Fitting a minibinder to a Phocaeicola vulgatus protein

The surface our binder covers is largely helical, with aromatic side chains set among polar and positively charged ones. It belongs to a Lin1244/Lin1753-like N-terminal domain-containing protein from Phocaeicola vulgatus. All structures here are models, and the effects on binding are computed estimates that no experiment has checked.

Target sequence: MGRIARKGFEYYRAETDRFRDIKIRKLRKEHSCAGYAIYQYVLNEIYRVEGCYIRFTQDELFDCAEYWNMREEEVLRIINYCTETGLFNAGIWKQYGILTGHSIQIRYVSMCHAAKRKTVIPEEINLLSEEKSSFPVSRAQLPVEAASVPICGSVAVTSVPFTEPSEAPVPLKEGILPEKTGFIPEESVNIPEAYNIKV

Starting binder, 87 residues: MSEEDREYVKELIRFLIEEGGYEDFTEEDFEKVLEFFERLSESDSFFEVLSEFPEVTDELLSLMVFAHMAIREYFRRQGRRFPFRRR

Here is the predicted structure of the unmutated complex.
């Protein structure tokens, strides 16, 4: 029996106390297993792409729905429910079309520290800076191209010029951070570094 | 699922249990997850197959979701699909 190639894996350690979290229990009650699967999928994409947040536009909604063989309306309903219960921050979702959360950013800081990587959270979406006097993370501004037309359905934008079928740029004041999650990160999730990665 | 694929899936699930935060899982839990992915390989619906399994705990669901993402990526990198069924 041959050894399985490891360069197809992305792992991070499950937190065993997550299922005692009332927000997760509410999600499971309201949206069953699909609700959990969508939440976990988005969380995986958050850590994989930027590390602490993800732009979630119509394109990301399409990809997620295709991944799970679900209707886009069902996926969006689950995501909106996650923001209503606080699994994702509702204000950032409504204002920027970005999914993130306080616990997500805390875990991101922890993973960056363990991996000896610079911790970068765009100031506009930084939920940790609301605590002040805590420890500073590297300052950055939200990249202009990360701003998008929110899809939650409660945005006051009356029209957004789309230059292409995907999303149109929304001119919000944001800076950009040079991206470098380099976050392949099976190791930063608790998997020995040798496995992954550079896939 | 071929025998080679099945052995990969088995090794992946064991790895996730040991290194991914599921150290308390029993052999019964491990076997249930293997059976799930064998069934899923012949289907196109994660949630329909899941409904065939009684007593899926939140921890089992978490592993099933996590393993599914990893398994699908493994096949994608080979230019293959998982589940294998399409039309």
């Amino acid at each position: 029996m041959g050894r399985i190639a490891r360069k197809g894996f992305e792992y991070y350690r499950a937190e065993t106390d997550r299922f005692r979290d009332i927000k997760i229990r509410k999600l499971r009650k309201e949206h069953s297993c699909a609700g959990y699967a969508i939440y976990q999928y988005v969380l995986n994409e958050i850590y994989r792409v930027e590390g602490c947040y993800i732009r979630f536009t119509q394109d990301e909604l399409f990809d997620c729905a295709e991944y799970w063989n679900m209707r886009e309306e069902e996926v969006l309903r689950i995501i909106n429910y996650c923001t209503e219960t606080g699994l994702f921050n509702a204000g950032i979702w409504k204002q920027y079309g970005i999914l993130t959360g306080h616990s997500i950013q805390i875990r991101y800081v922890s993973m960056c520290h363990a991996a000896k990587r610079k911790t970068v959270i765009p100031e506009e979406i930084n939920l940790l800076s609301e605590e002040k006097s805590s420890f500073p993370v590297s300052r950055a501004q939200l990249p202009v191209e990360a701003a998008s037309v929110p899809i939650c359905g409660s945005v006051a934008v009356t029209s957004v010029p789309f230059t292409e079928p995907s999303e149109a740029p929304v001119p919000l004041k944001e800076g950009i951070l040079p991206e470098k999650t380099g976050f392949i990160p099976e190791e930063s999730v608790n998997i020995p570094e040798a496995y992954n990665i550079k896939v | 699922m071929s025998e080679e694929d099945r052995e990969y899936v088995k090794e992946l699930i064991r790895f996730l249990i040991e290194e991914g935060g599921y150290e308390d899982f029993t052999e019964e839990d491990f076997e249930k997850v293997l059976e799930f992915f064998e069934r899923l390989s012949e289907s196109d619906s994660f949630f329909e197959v899941l409904s065939e399994f009684p007593e899926v705990t939140d921890e089992l669901l978490s592993l099933m979701v996590f393993a599914h993402m990893a398994i699908r990526e493994y096949f994608r990198r080979q230019g293959r699909r998982f589940p294998f069924r399409r039309r």

At the outset, the binder's fourth helix runs across the target from Phe19 and Arg28, past Tyr36 and Gln40, to Tyr67 and Trp68. Its third helix rests against the target's Cys33 and Trp68. Each variant is built on the current lead, initially this starting design, and compared with it.

1. Problem: What do F46Y in the binder's third helix and E59D in its fourth do? Solution: The pair is predicted to diminish binding. Tyr46 lies against the target's Trp68 just as phenylalanine does. Asp59, however, is a carbon shorter than glutamate and only grazes the target's Phe19, which the binder's Ser62 also stops touching as the pose shifts. Poorer coverage of that ring is a plausible cause, and the starting design stays.

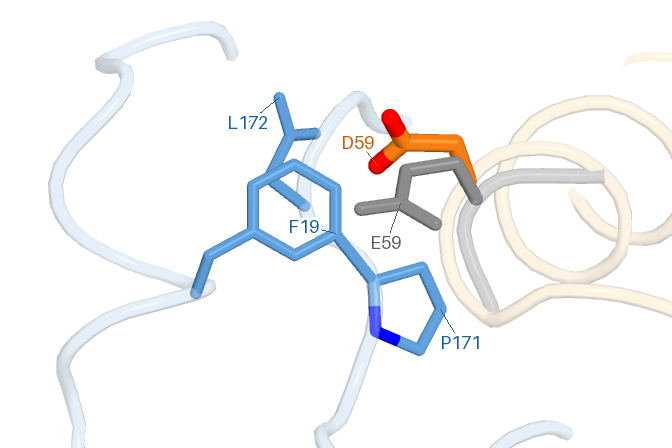
E59D near target Phe19, with the old binder laid onto the new pose; in these close-ups the old side chain is gray, the new one orange and the target blue. Only one of the repeated predictions is pictured each time, with dashes for its possible hydrogen bonds; the text goes by what most predictions agree on, which may be fewer bonds.

2. Problem: How does the binder respond to E11K in the first helix and E23D in the following loop? Solution: Predicted binding is essentially unchanged. Position 11 has no lasting contact with the target under either charge, and Asp23 preserves glutamate's salt bridge to the target's Arg13. Neither substitution is kept.

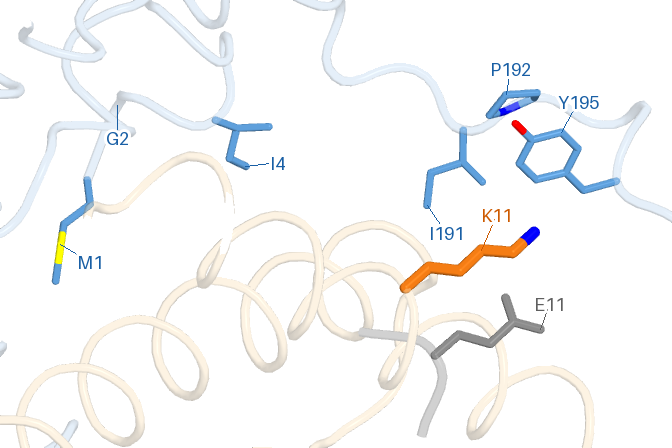
E11K with target Met1, Ile4, Ile191 and Tyr195.

3. Problem: What follows from F66H and E73A, both in the fourth helix? Solution: This variant is predicted to stabilize the complex. Phe66 leans on the target's Tyr11 and Tyr12, whereas His66, in a shifted pose, settles against Gln40. A smaller, polar ring may suit that glutamine's amide. Position 73 stays off the interface, though its contribution cannot be separated out. Both substitutions pass into the current lead.

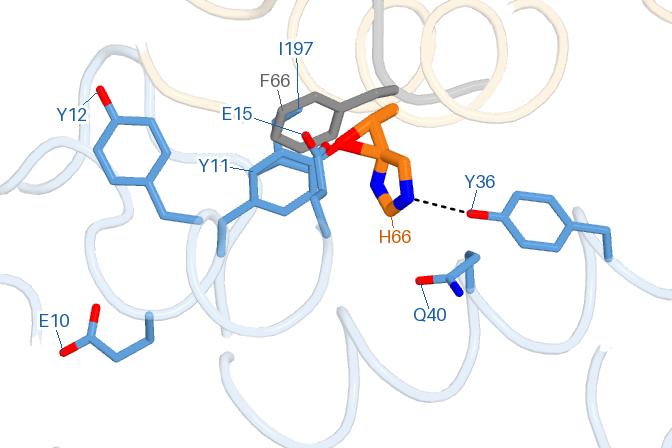
F66H with target Tyr11, Tyr12, Tyr36 and Gln40.

4. Problem: Where do E11P in the first helix and E59W in the fourth take the design? Solution: Together they are predicted to destabilize the complex. In the current lead, Glu59 touches the target's Phe19 and forms a salt bridge with its Arg18. Trp59 spreads over target Ala14, Glu15, Thr16 and Phe19 but gives up the charge pair. Pro11 makes no steady contact and may strain its helix. Either cost could outweigh the added packing, and the variant is dropped.

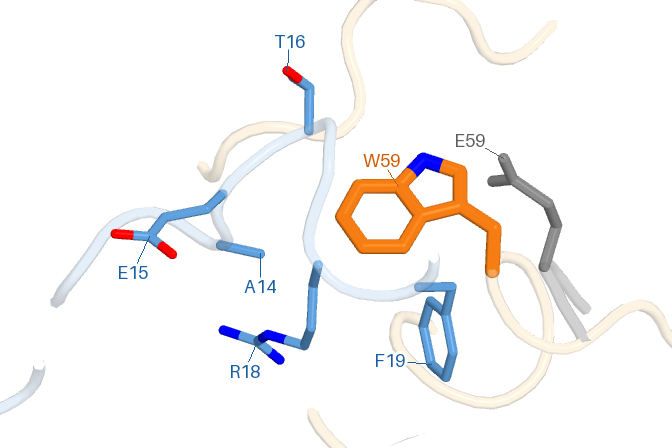
E59W with target Ala14, Glu15, Thr16, Arg18 and Phe19.

5. Problem: What about E19A in the first helix with S62D in the fourth? Solution: The combination is predicted to boost binding. Ser62 hydrogen-bonds to the target's Arg18 and Tyr36 and sits against Phe19 and Tyr36. Asp62 retains the packing and the tyrosine bond while making a salt bridge to Arg18, a natural partner for a carboxylate. Binder position 19 has no steady contact before or after, so aspartate is the likelier contributor. The current lead takes on both substitutions.

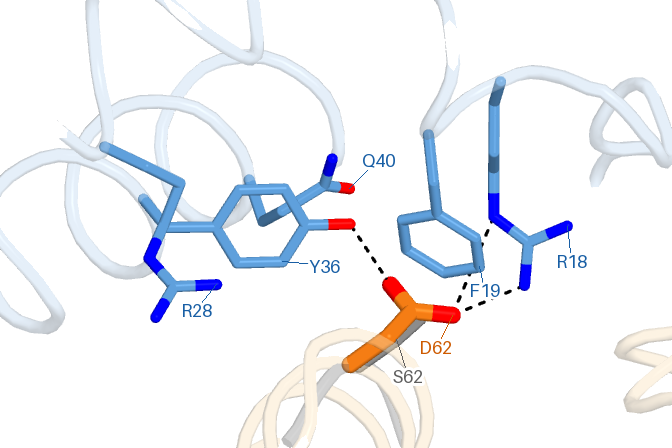
S62D with target Arg18, Phe19 and Tyr36.

6. Problem: How do M69F and Y74H, both in the fourth helix, fare? Solution: The modeled stability of the complex holds about level. Met69 nestles among the target's Gln40, Tyr41, Asn44, Tyr67 and Trp68. Phe69 keeps these neighbors except Asn44, although the binder adopts a different pose, so a hydrophobic ring seems acceptable here. Position 74 has no stable partner with either residue. The current lead stands.

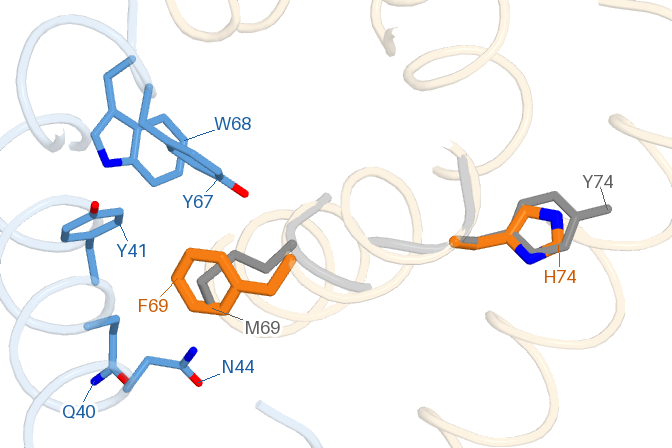
M69F and Y74H with target Gln40, Tyr41, Asn44, Tyr67 and Trp68, the old binder overlaid on the new pose.

7. Problem: What happens with D58E and D62N, a turn apart on the fourth helix? Solution: They are predicted to diminish binding sharply. Glu58 still touches the target's Phe19 but loses aspartate's salt bridge to Arg28. Asn62 keeps the hydrogen bond to target Tyr36, yet no longer packs against that ring or pairs with Arg18. Leaving these arginines without their acidic partners probably explains the drop, and both substitutions are discarded.

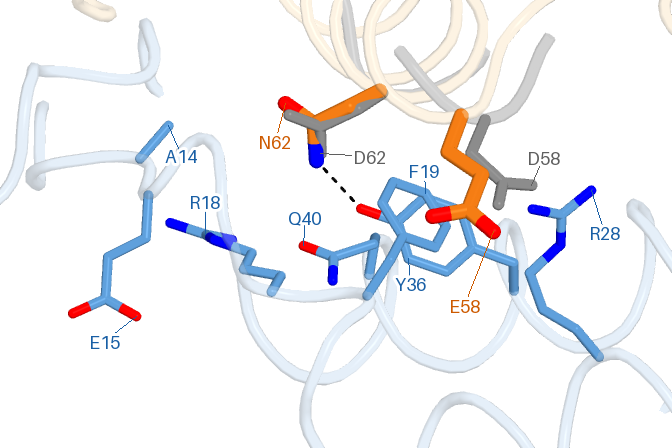
D62N and D58E with target Arg18, Phe19, Arg28 and Tyr36.

8. Problem: What is the effect of G20L in the first helix and Y22L in the adjoining loop? Solution: They make little difference to predicted binding. Position 20 hydrogen-bonds to the target's Arg18 through its backbone, which leucine supplies as well as glycine. Position 22 merely brushes target Arg18 and Phe19 in either form. Neither leucine is adopted.

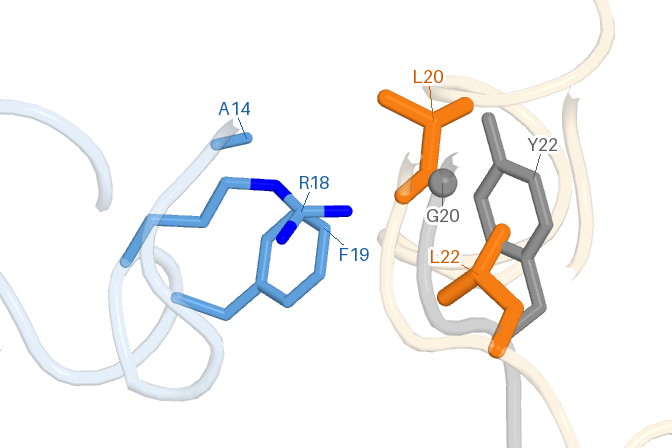
G20L and Y22L with target Ala14, Arg18 and Phe19.

9. Problem: How does the fourth helix take D62S and H66N? Solution: This pair is predicted to destabilize the complex severely. Ser62 holds on to the target's Tyr36 but loses Arg18 and Phe19. His66, which in the current lead both lies against and hydrogen-bonds to target Gln40, gives way to an asparagine that scarcely reaches Gln40 or Asn44. The binder takes a different pose, perhaps because these anchors loosen together. Asp62 and His66 stay.

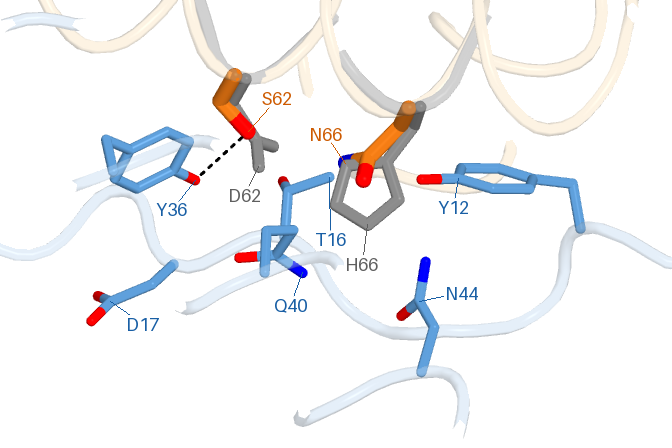
D62S and H66N with target Tyr36, Gln40 and Asn44, the old binder overlaid on the new pose.

10. Problem: What comes of A19E in the first helix alongside H68F in the fourth? Solution: No clear change in binding is predicted. Phe68 rests on the target's Tyr67 and Trp68 as histidine does, though the binder's Arg72 loses its hydrogen bond to the Tyr67 backbone. The restored Glu19 still finds no steady partner, consistent with Asp62 driving the gain in variant 5. The current lead is retained.

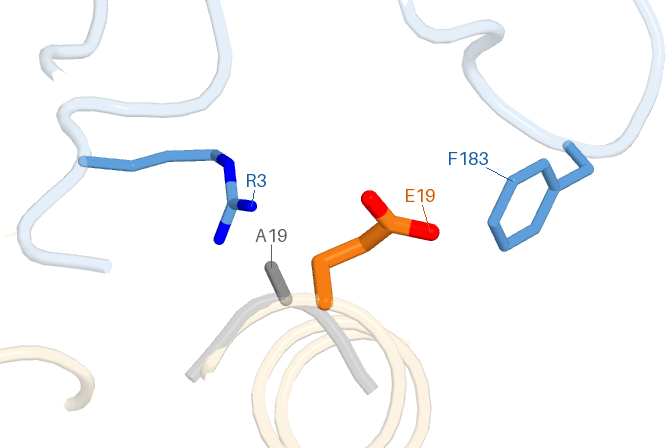
A19E with target Arg3 and Phe183, the old binder overlaid on the new pose.

11. Problem: What do L12A in the first helix and E59R in the fourth bring? Solution: Binding is predicted to diminish. Arg59 touches the target's Phe19 as glutamate does, position 12 stays clear of the target, and the binder's Arg72 even gains a salt bridge to target Glu66. The contacts therefore do not explain the loss. Positive charge near the target's arginines, or poorer packing within the binder, might. The variant is set aside.

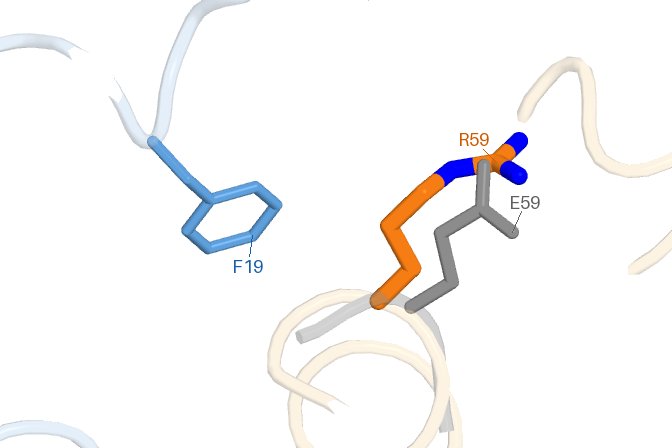
E59R with target Phe19, the old binder overlaid on the new pose.

12. Problem: How does F15R in the first helix combine with M69F in the fourth? Solution: The complex is predicted to be about as stable as before. Arg15 gives up phenylalanine's contact with the target's Ile197, while Phe69 keeps all of methionine's neighbors, this time including Asn44. The binder's His68 and Arg86 gain hydrogen bonds to target Tyr67 and the Glu66 backbone, respectively, which may offset the lost contact. Nothing is carried forward.

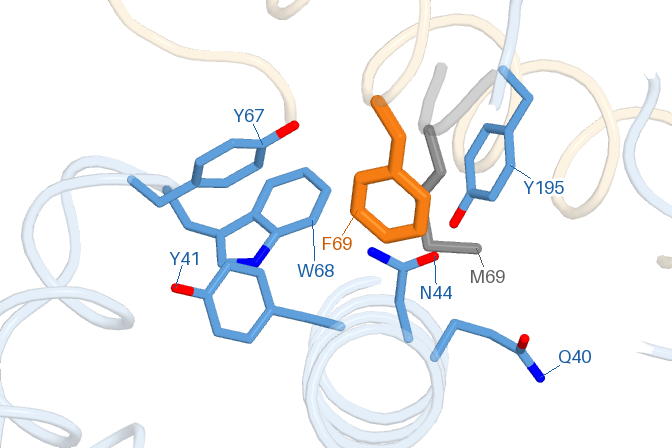
M69F with target Gln40, Tyr41, Asn44, Tyr67 and Trp68.

13. Problem: What results from M69W and R77F in the fourth helix? Solution: They are predicted to destabilize the complex substantially. Trp69 touches the target's Tyr41, Asn44 and Tyr67 but loses methionine's contacts with Gln40 and Trp68, and the binder sits in a different pose. Position 77 has no lasting contact either way. Tryptophan may be too bulky for a site that accommodates phenylalanine. The current lead remains.

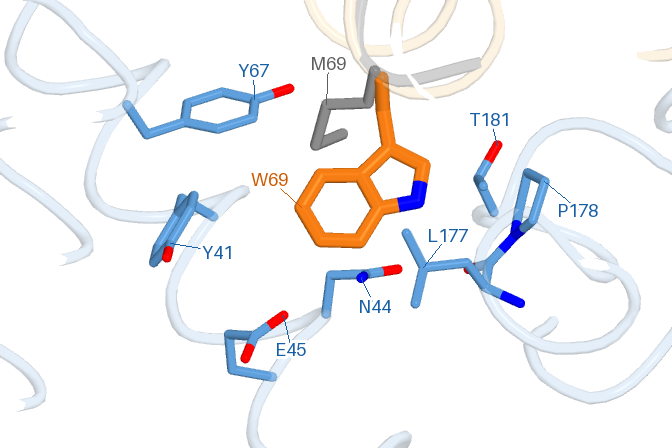
M69W with target Tyr41, Asn44 and Tyr67, the old binder overlaid on the new pose.

14. Problem: What do H66Y and M69Q do on the fourth helix? Solution: The pair is predicted to diminish binding greatly. Tyr66 loses histidine's hold on the target's Gln40 and finds no replacement. Gln69 hydrogen-bonds to target Asn44 but forfeits methionine's packing, and the binder's His68 slips off target Trp68. A polar amide probably suits this aromatic patch poorly, although either substitution could be responsible. Neither is kept.

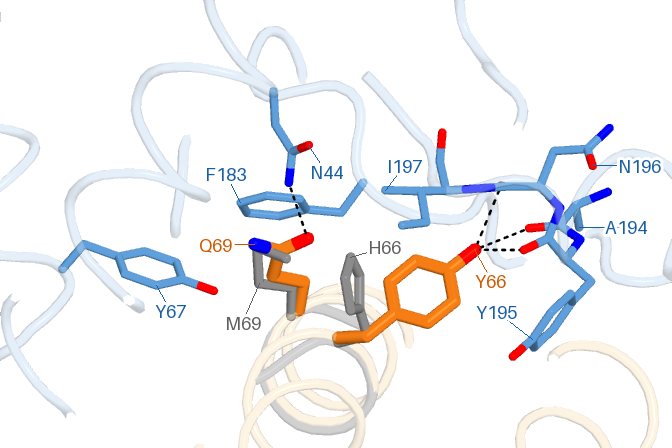
M69Q and H66Y with target Asn44, Tyr67 and Tyr195, the old binder overlaid on the new pose.

15. Problem: How do G20E in the first helix and D58F in the fourth play out? Solution: Predicted binding barely moves. Phe58 trades the salt bridge to the target's Arg28 for packing across Phe19, Ile24, Arg28 and Tyr36. Glu20 replaces glycine's backbone bond to target Arg18 with a salt bridge, and also touches and hydrogen-bonds to Tyr11. The Arg28 charge pair thus seems replaceable, which points toward position 62 in variant 7. The current lead is unchanged.

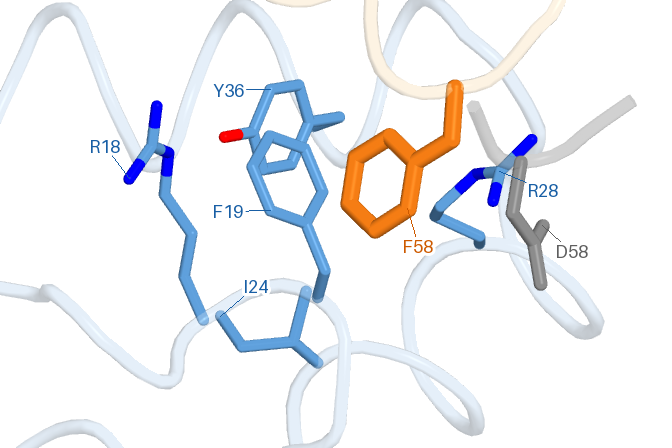
D58F with target Arg18, Phe19, Ile24, Arg28 and Tyr36.

16. Problem: What happens when Y8F in the first helix accompanies E59R in the fourth? Solution: The variant is predicted to destabilize the complex. Position 8 makes no steady target contact, and position 59 again stays on the target's Phe19, so the contacts offer no explanation. Arginine is common to this loss and that of variant 11, which suggests its charge is unwelcome near target Arg18. Both substitutions are left behind.

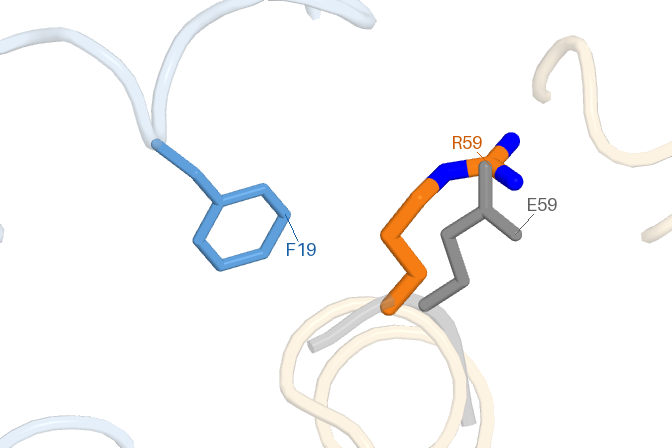
E59R with target Phe19, the old binder overlaid on the new pose.

The best design overall is variant 5, which carries E19A, S62D, F66H and E73A. It is predicted to bind more strongly than the starting design, with a confidently modeled interface.

Final sequence: MSEEDREYVKELIRFLIEAGGYEDFTEEDFEKVLEFFERLSESDSFFEVLSEFPEVTDELLDLMVHAHMAIRAYFRRQGRRFPFRRR

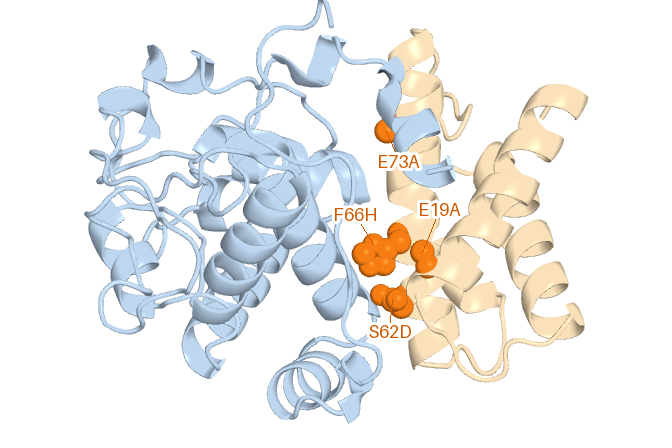
The final complex, with the target pale blue, the binder pale orange and the side chains that differ from the start as orange spheres.

For this target, the predictions favor a fourth helix that runs from acidic to hydrophobic. They favor aspartate at binder position 62, facing the target's Arg18 and Tyr36, glutamate at 59 beside Phe19, and histidine at 66 against Gln40. Position 69 suits methionine or phenylalanine among the target's aromatic rings. Position 58 can meet target Arg28 with aspartate or, at least alongside Glu20, with phenylalanine, and position 68 accepts histidine or phenylalanine.

The binder's Phe47, Leu50, Leu61 and Val65 supply hydrophobic packing around target Cys33, Tyr36 and Ala37, though none is varied here. The predictions disfavor serine or asparagine at 62, asparagine or tyrosine at 66, tryptophan or glutamine at 69, and aspartate, tryptophan or arginine at 59. Because substitutions always come in pairs, each of these preferences remains an inference.